# Mutating a minibinder against a DUF86 domain-containing protein

The surface covered by this binder is mostly helical, with a hydrophobic patch of isoleucine, leucine and tyrosine bordered by charged and polar side chains. It belongs to a DUF86 domain-containing protein from Gammaproteobacteria, and the sequence used may represent a single domain.

Target sequence: MPDSYYLSAIRLNAKTYQSELNELHDILAQRNLSTFEYRAAERALQVSIETAIGVAKHWAKSLSGMSPSEAYQAFEVISQHQHLNLEQLTNWRKVIGLRNALVHDYLNIDPNIVRSIIAQNYYQQIFDFITQGTRALESV

Starting minibinder, 67 residues: SNNIFLSMDDIAIYVKAQELIKQQERDGSVSEEIYSLARQLIEAAARRDRARFQEMKRRLEAALRRQ

Computed backbone of the complex, before any changes:
Amino acid sequence: MPDSYYLSAIRLNAKTYQSELNELHDILAQRNLSTFEYRAAERALQVSIETAIGVAKHWAKSLSGMSPSEAYQAFEVISQHQHLNLEQLTNWRKVIGLRNALVHDYLNIDPNIVRSIIAQNYYQQIFDFITQGTRALESV
Amino acid sequence: SNNIFLSMDDIAIYVKAQELIKQQERDGSVSEEIYSLARQLIEAAARRDRARFQEMKRRLEAALRRQ
Repeated sequence: MPDSYYLSAIRLNAKTYQSELNELHDILAQRNLSTFEYRAAERALQVSIETAIGVAKHWAKSLSGMSPSEAYQAFEVISQHQHLNLEQLTNWRKVIGLRNALVHDYLNIDPNIVRSIIAQNYYQQIFDFITQGTRALESV
Repeated sequence: SNNIFLSMDDIAIYVKAQELIKQQERDGSVSEEIYSLARQLIEAAARRDRARFQEMKRRLEAALRRQ
């Protein structure tokens, strides 16, 4: 079980990355990102997804007694306990696929993918989940 | 604009197509139909051809559901 200091650190870091992505969203409404801004966007997105996966694994362990080895399995357990509906679970499969691409295929990823995620607010679901999961972990 | 990726589904199928191409090139485990559609989807994205991308997405999704 993660302690309250760990959960507080997760929330603070998530708020920081969400603020960065919100700022990048606002920039994209007016102009393209500079090279440095693009790198910041990639990093913030990657770290936020990794944070959500970590929270999901802790939450799944609290629900099932076993820590899933695969990221998607954590979200499946959470959905099986009715904390995510099927649409949300399907969306998390897509988000995990994106994380895999950001980690393994960094030089081959079309930069418009990252720009679209930011411009269209698709990153917000990551932070909604982190909030939900850290609240659930506090209640155990 | 030149933005091909209008939904999270567009992004997901592009990432899936890249994975399928790598799979086929590594061990041949992907059908010729799916490999061909995946390559055409990537090419449509590279050319910023939105209509072609959407058509290839539709066909790739259908082919994946059939296997």

Each mutant was made from the best design so far and ranked against it. All structures and binding outcomes described here were computed, not measured.

## Leu6 to Phe and Met8 to Asp

Leu6, in the binder's opening loop, made a backbone hydrogen bond to target Tyr122. Met8, in its first helix, rested against target Lys94 and Tyr122. The double mutant was a poorer predicted binder and could not be placed reliably on the target. Putting a charge where methionine had packed was a plausible cause, though the phenylalanine may also have contributed.

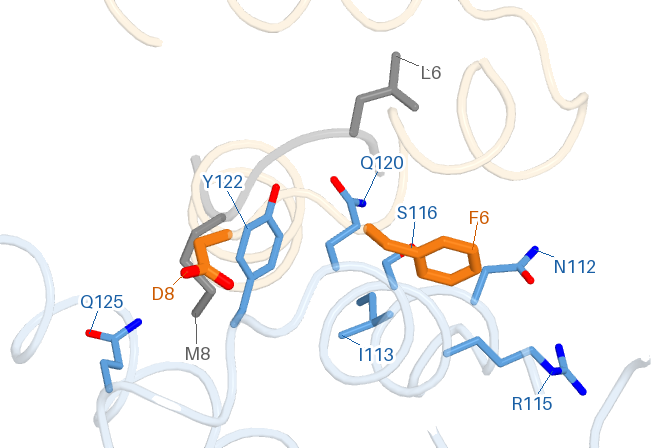
Leu6 to Phe and Met8 to Asp, overlaid on the earlier pose near target Ser116, Gln120 and Tyr122, with old side chains gray, new ones orange and target residues blue. These views use one predicted model apiece and draw its polar contacts as dashes; the text counts only contacts that most of the models share.

## Asn3 to Leu

Binder Asn3 formed a hydrogen bond with target Ser116. Leucine was predicted to be neutral and was not kept. It lay against target Arg115, while binder Leu6 gained a backbone hydrogen bond to target Gln120 and binder Phe5 lost its packing against target Asp110, Asn112 and Ile113. The gains and losses may have canceled.

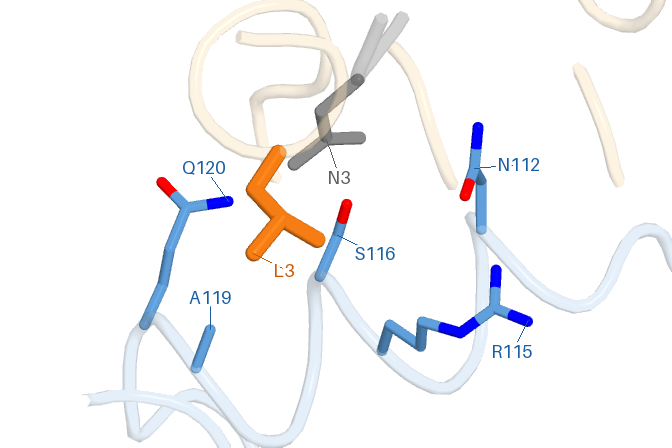
Asn3 to Leu, with target Asn112, Arg115 and Ser116.

## Asp9 to Ile

Asp9, in the binder's first helix, formed a salt bridge with target Lys94. The isoleucine mutant came out behind in the prediction, with no dependable binding arrangement. A hydrocarbon side chain cannot pair with lysine's positive charge, so the missing salt bridge was the likely cost.

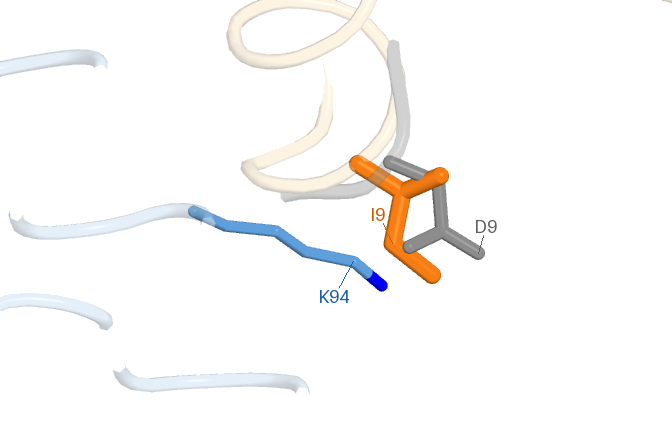
Asp9 to Ile, overlaid on the earlier pose beside target Lys94.

## Tyr14 to His

Binder Tyr14 leaned from the first helix onto target Asp110 and Ile113. Histidine left predicted binding about the same, and tyrosine stayed. The binder adopted a different pose, with His14 against target Leu107, so the tie did not show that histidine could fill tyrosine's original role.

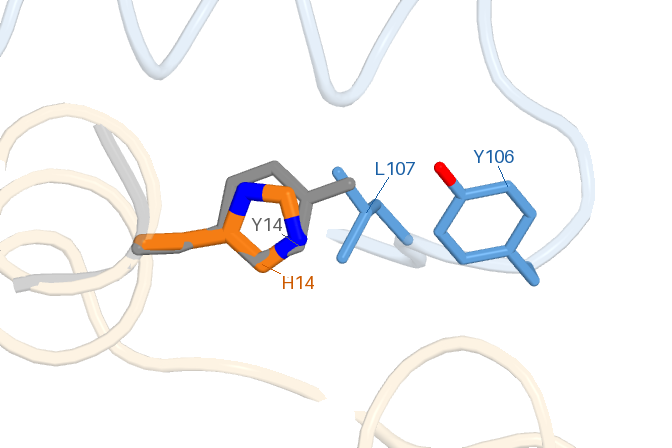
Tyr14 to His near target Tyr106 and Leu107, with the old binder overlaid on the new pose.

## Met8 to Ile

This mutation kept binder position 8 hydrophobic where methionine had met target Lys94 and Tyr122. It was predicted to be deleterious, and the binder's placement became uncertain. Since aspartate had also appeared in a poorer mutant, the site may suit methionine's long, flexible shape as well as its nonpolar character.

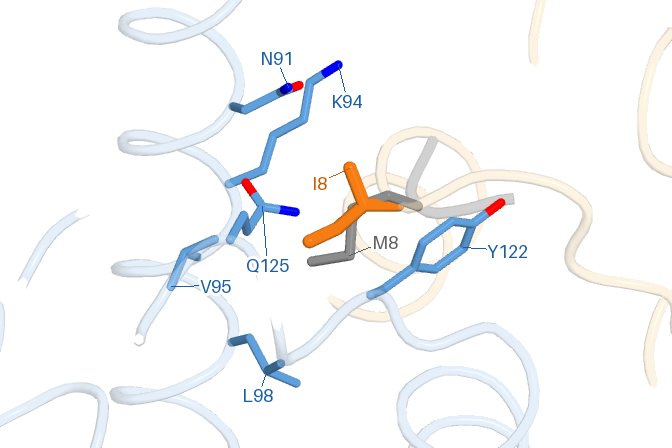
Met8 to Ile among target Lys94, Val95, Leu98 and Tyr122.

## Leu6 to Asp and Val15 to Tyr

Binder Leu6 had its backbone hydrogen bond to target Tyr122, and Val15, in the first helix, sat against target Gly97 and Ala101. Together the mutations were expected to reduce affinity, and no reliable complex emerged. Such small target residues allow a close approach that tyrosine might obstruct, but the new loop charge could also have been responsible.

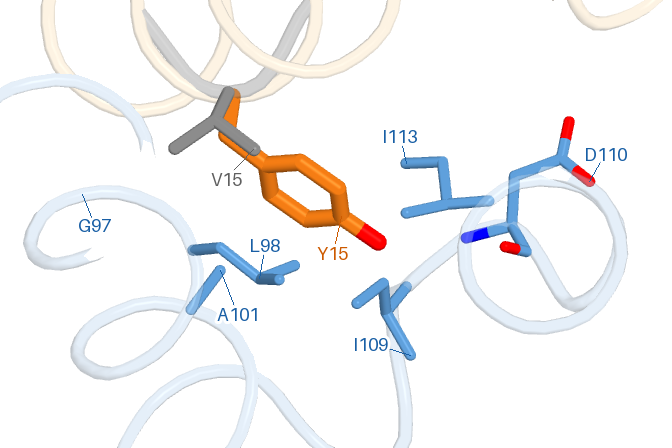
Val15 to Tyr, overlaid on the earlier pose near target Gly97, Leu98 and Ala101.

## Ser7 to Asp and Arg48 to Lys

Both binder residues lay in loops: Ser7 grazed target Tyr122, and Arg48 formed a salt bridge with target Asp110. The mutant came out behind in the prediction and lacked a well-defined pose. Lysine preserved the positive charge, which made the aspartate beside the hydrophobic patch a reasonable suspect, although neither mutation was tested alone.

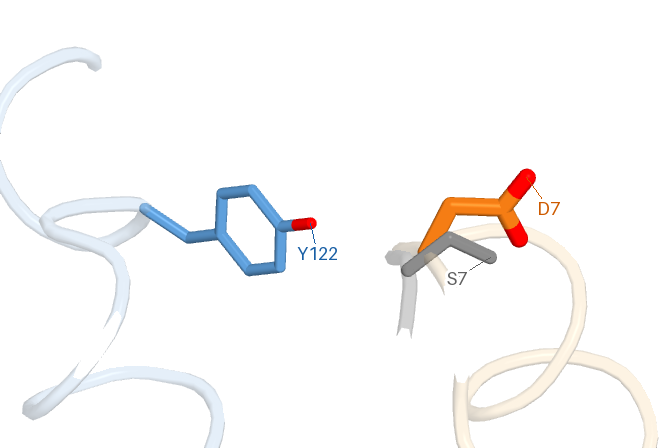
Ser7 to Asp beside target Tyr122.

## Lys22 to Arg

Lys22, farther along the binder's first helix, packed against target Asp105 and formed a salt bridge with it. Arginine was predicted to be neutral and was not adopted. It only brushed Asp105, suggesting that the original salt bridge contributed little.

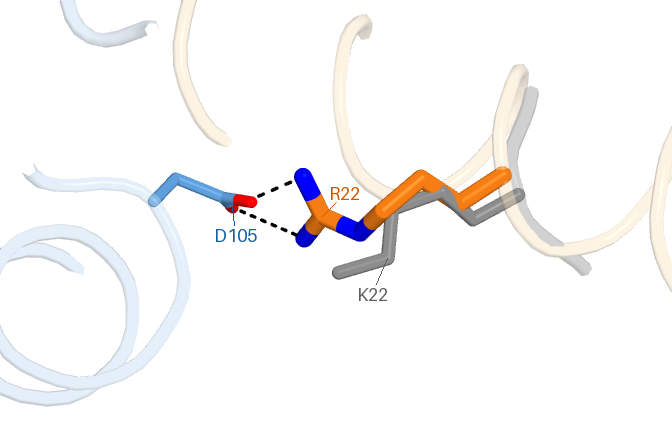
Lys22 to Arg beside target Asp105.

## Glu19 to Leu and Lys22 to Arg

Here the same replacement of the lysine facing target Asp105 was paired with a mutation of binder Glu19, which had scarcely reached target Gly97. Predicted binding was essentially unchanged, so the starting design remained the best so far. Leu19 skimmed target Leu107, while Arg22 packed against target Tyr106 and Leu107 and hydrogen-bonded to the Tyr106 backbone. Binder Gln18 lost its hydrogen bond to the backbone of target Asn108, perhaps offsetting those gains.

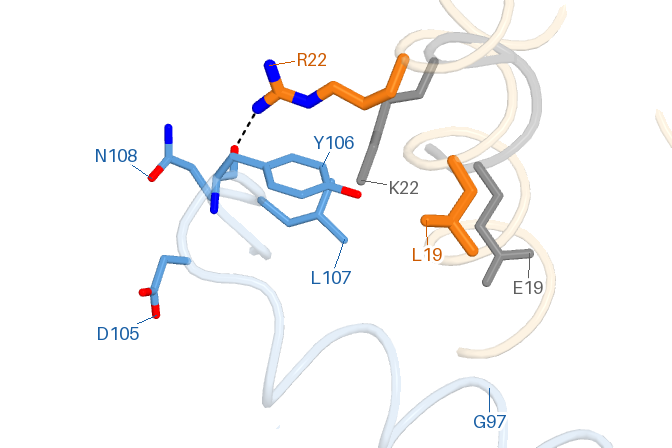
Glu19 to Leu and Lys22 to Arg, with target Gly97, Asp105, Tyr106 and Leu107.

## Phe5 to Glu and Ala45 to Leu

Binder Phe5 covered target Asp110, Asn112 and Ile113 and made backbone hydrogen bonds to target Ser116 and Gln120. Ala45, in the binder's second helix, had only marginal contact with Asp110. This mutant was a far better predicted binder, and both mutations were carried forward.

Glu5 lay against target Gln120, while Leu45 took over packing against Asp110 and Asn112. In the binder's opening loop, Asn3 traded target Ser116 for Asn32 and Arg115, Ile4 gained a backbone hydrogen bond to target Asn112, and Leu6 lost its bond to target Tyr122. Leucine may have filled space freed as the loop shifted, but neither mutation could be credited separately.

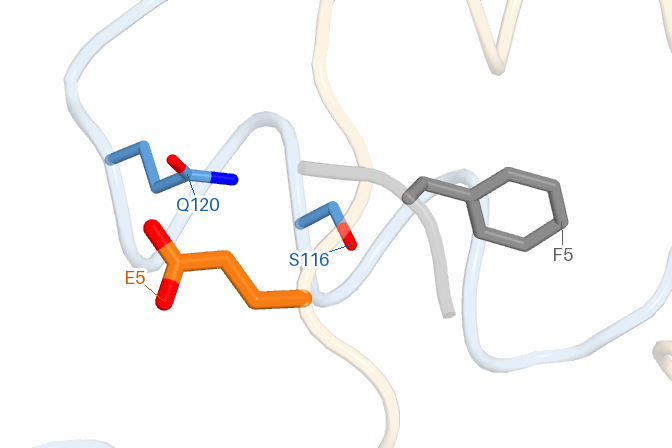
Phe5 to Glu near target Ser116 and Gln120, with the old binder overlaid on the new pose.

## Ile4 to Val and Leu45 to His

Binder Ile4 made backbone hydrogen bonds to target Asn112, Arg115 and Ser116, and Leu45 rested on target Asp110 and Asn112. The pair was expected to reduce affinity sharply. Val4 lost the bond to Asn112, and His45 replaced packing with a hydrogen bond to Asp110. That target aspartate lost its salt bridge with binder Arg48 and its backbone hydrogen bond with binder Tyr14. A polar ring may have disturbed this cluster, although valine could have shared the blame.

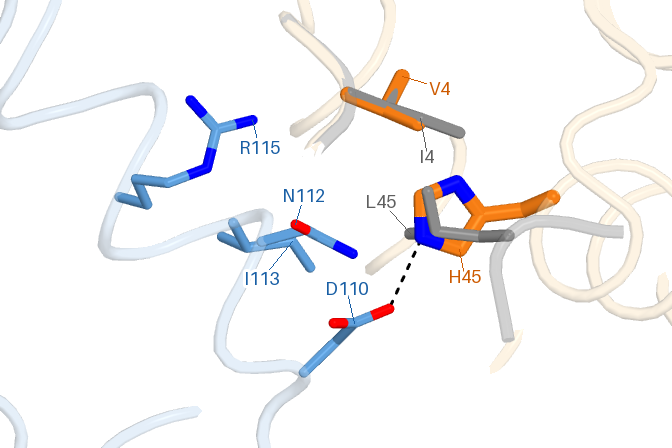
Ile4 to Val and Leu45 to His, with target Asp110, Asn112 and Arg115.

## Ala12 to Asp

Ala12, in the binder's first helix, touched target Lys94. Aspartate was predicted to be beneficial and joined the best design so far. It kept that contact and added a salt bridge to target Arg93. Complementing this basic patch probably helped, though that did not make a charge essential here.

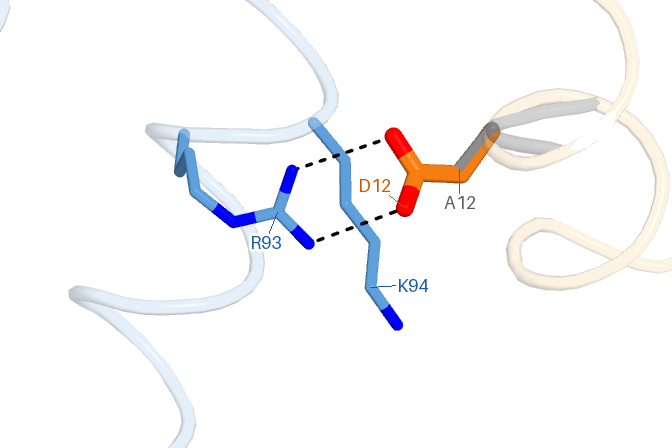
Ala12 to Asp beside target Arg93 and Lys94.

## Leu45 to Phe

An aromatic ring replaced the binder leucine lying against target Asp110 and Asn112. The result was a poorer predicted binder. Phe45 kept both contacts and reached target Ile113, but the opening loop changed partners: binder Leu6 gained contacts with target Ser116 and Tyr122, while binder Asn3 lost target Asn32 and Arg115, and Ile4 lost its bond to Asn112. The larger ring may have crowded the loop.

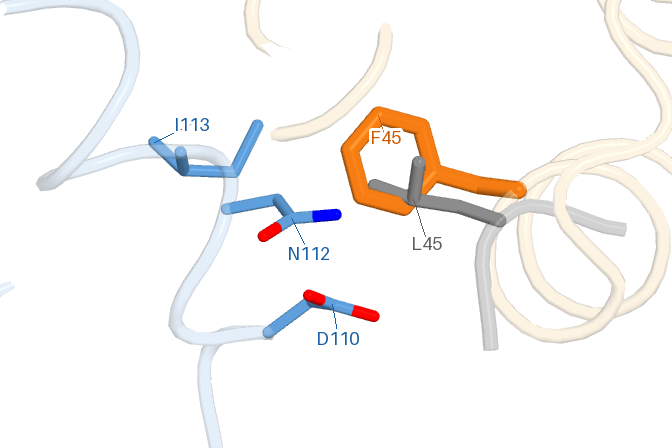
Leu45 to Phe, with target Asp110, Asn112 and Ile113.

## Lys22 to Ala and Leu45 to Val

Two binder side chains were shortened: Lys22, paired with target Asp105, and Leu45, against target Asp110 and Asn112. The mutant came out level in the prediction and was set aside. Ala22 made no lasting contact, while Val45 retained the packing and added a backbone hydrogen bond to Asn112. The salt bridge again looked dispensable, and a smaller aliphatic residue seemed acceptable at position 45.

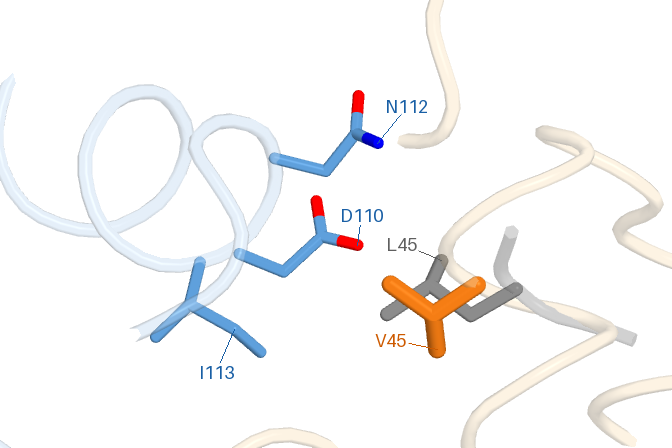
Leu45 to Val, with target Asp110, Asn112 and Ile113.

## Ser7 to Ile

Ser7, just before the binder's first helix, made only glancing contact with target Tyr122. Isoleucine was predicted to be strongly deleterious, leaving no trustworthy pose. So light a contact did not explain the size of the effect. Taken with the earlier aspartate mutant, it suggested that this junction may need serine's small size or backbone preferences.

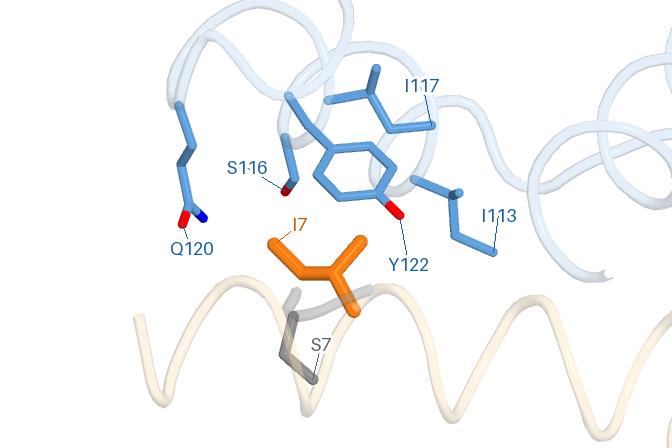
Ser7 to Ile near target Ile117, Gln120 and Tyr122.

## Ala46 to Ser and Arg48 to Asp

Ala46, in the binder's second helix, lightly touched target Asp110. Binder Arg48 formed a salt bridge with that aspartate but also sat near the like charge of target Arg115. The mutations were predicted to be neutral and were not retained. Ser46 made a backbone hydrogen bond to Asp110, and Asp48 hydrogen-bonded to target Asn112. These bonds and reduced repulsion may have compensated for the lost salt bridge.

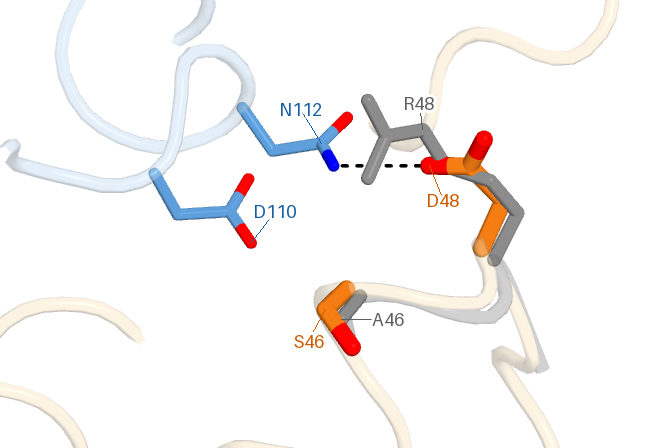
Ala46 to Ser and Arg48 to Asp beside target Asp110 and Asn112.

## Asp12 to Gly and Lys22 to Asn

Binder Asp12 paired with target Arg93 and touched Lys94, while binder Lys22 paired with target Asp105. Replacing both was expected to enhance affinity, and the mutant became the best design so far.

Gly12 hardly met Lys94, and Asn22 hydrogen-bonded to Asp105. Elsewhere in the binder, Val15 shifted from target Ala101 to Leu98, Leu45 reached target Ile113, and Ala46 gained a backbone hydrogen bond to target Asp110 as Arg48 lost its salt bridge. Better hydrophobic packing may have outweighed the lost charge pairs, though the two mutations' contributions could not be separated.

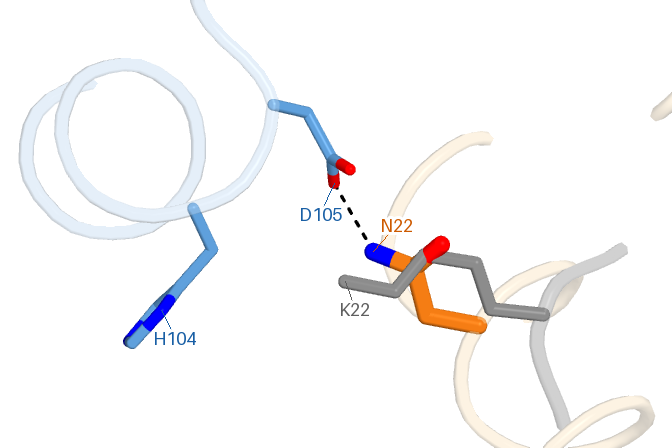
Lys22 to Asn beside target His104 and Asp105.

## The design with Glu5, Gly12, Asn22 and Leu45

The best design overall carried Phe5 to Glu, Ala12 to Gly (by way of aspartate), Lys22 to Asn and Ala45 to Leu. It was a far better predicted binder than the start, with a confidently modelled interface.

Final sequence: SNNIELSMDDIGIYVKAQELINQQERDGSVSEEIYSLARQLIEALARRDRARFQEMKRRLEAALRRQ

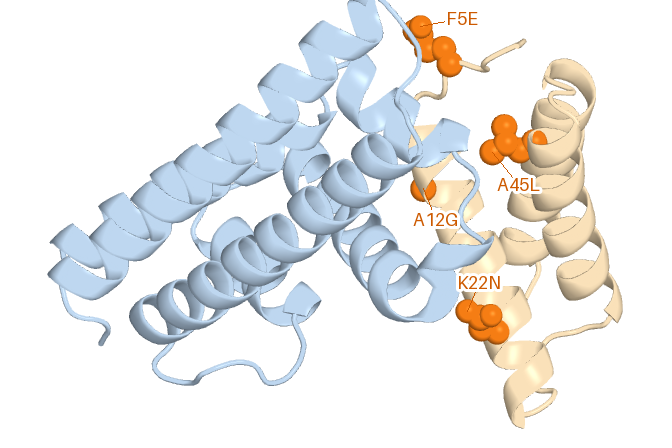
The whole final complex, with the target pale blue, the binder pale orange and side chains that differ from the start as orange spheres.

## What this target wants from a binder

The predictions favored a hydrophobic face on the binder's first helix: Met8 against target Lys94 and Tyr122, Ile11 against target Ile113, Ile117 and Tyr122, Tyr14 against target Asp110 and Ile113, and Val15 against target Gly97 and Leu98. Methionine was preferred to isoleucine at position 8, while Ile11 was never varied. On the second helix, they favored an aliphatic residue at position 45, leucine or possibly valine, over target Asp110 and Asn112.

The favored opening loop made backbone hydrogen bonds to target Asn112, Ser116 and Gln120, carried glutamate at position 5 (introduced together with Leu45), and kept serine at position 7. Among the salt bridges, binder Asp9 with target Lys94 appeared most worth preserving. Those from binder positions 12, 22 and 48 were replaceable, and glycine at 12 with asparagine at 22 ranked highest.

The predictions argued against isoleucine at binder positions 7, 8 and 9 and phenylalanine at 45. Evidence from paired mutations also counseled caution with valine at 4, phenylalanine at 6, aspartate at 6, 7 or 8, tyrosine at 15 and histidine at 45.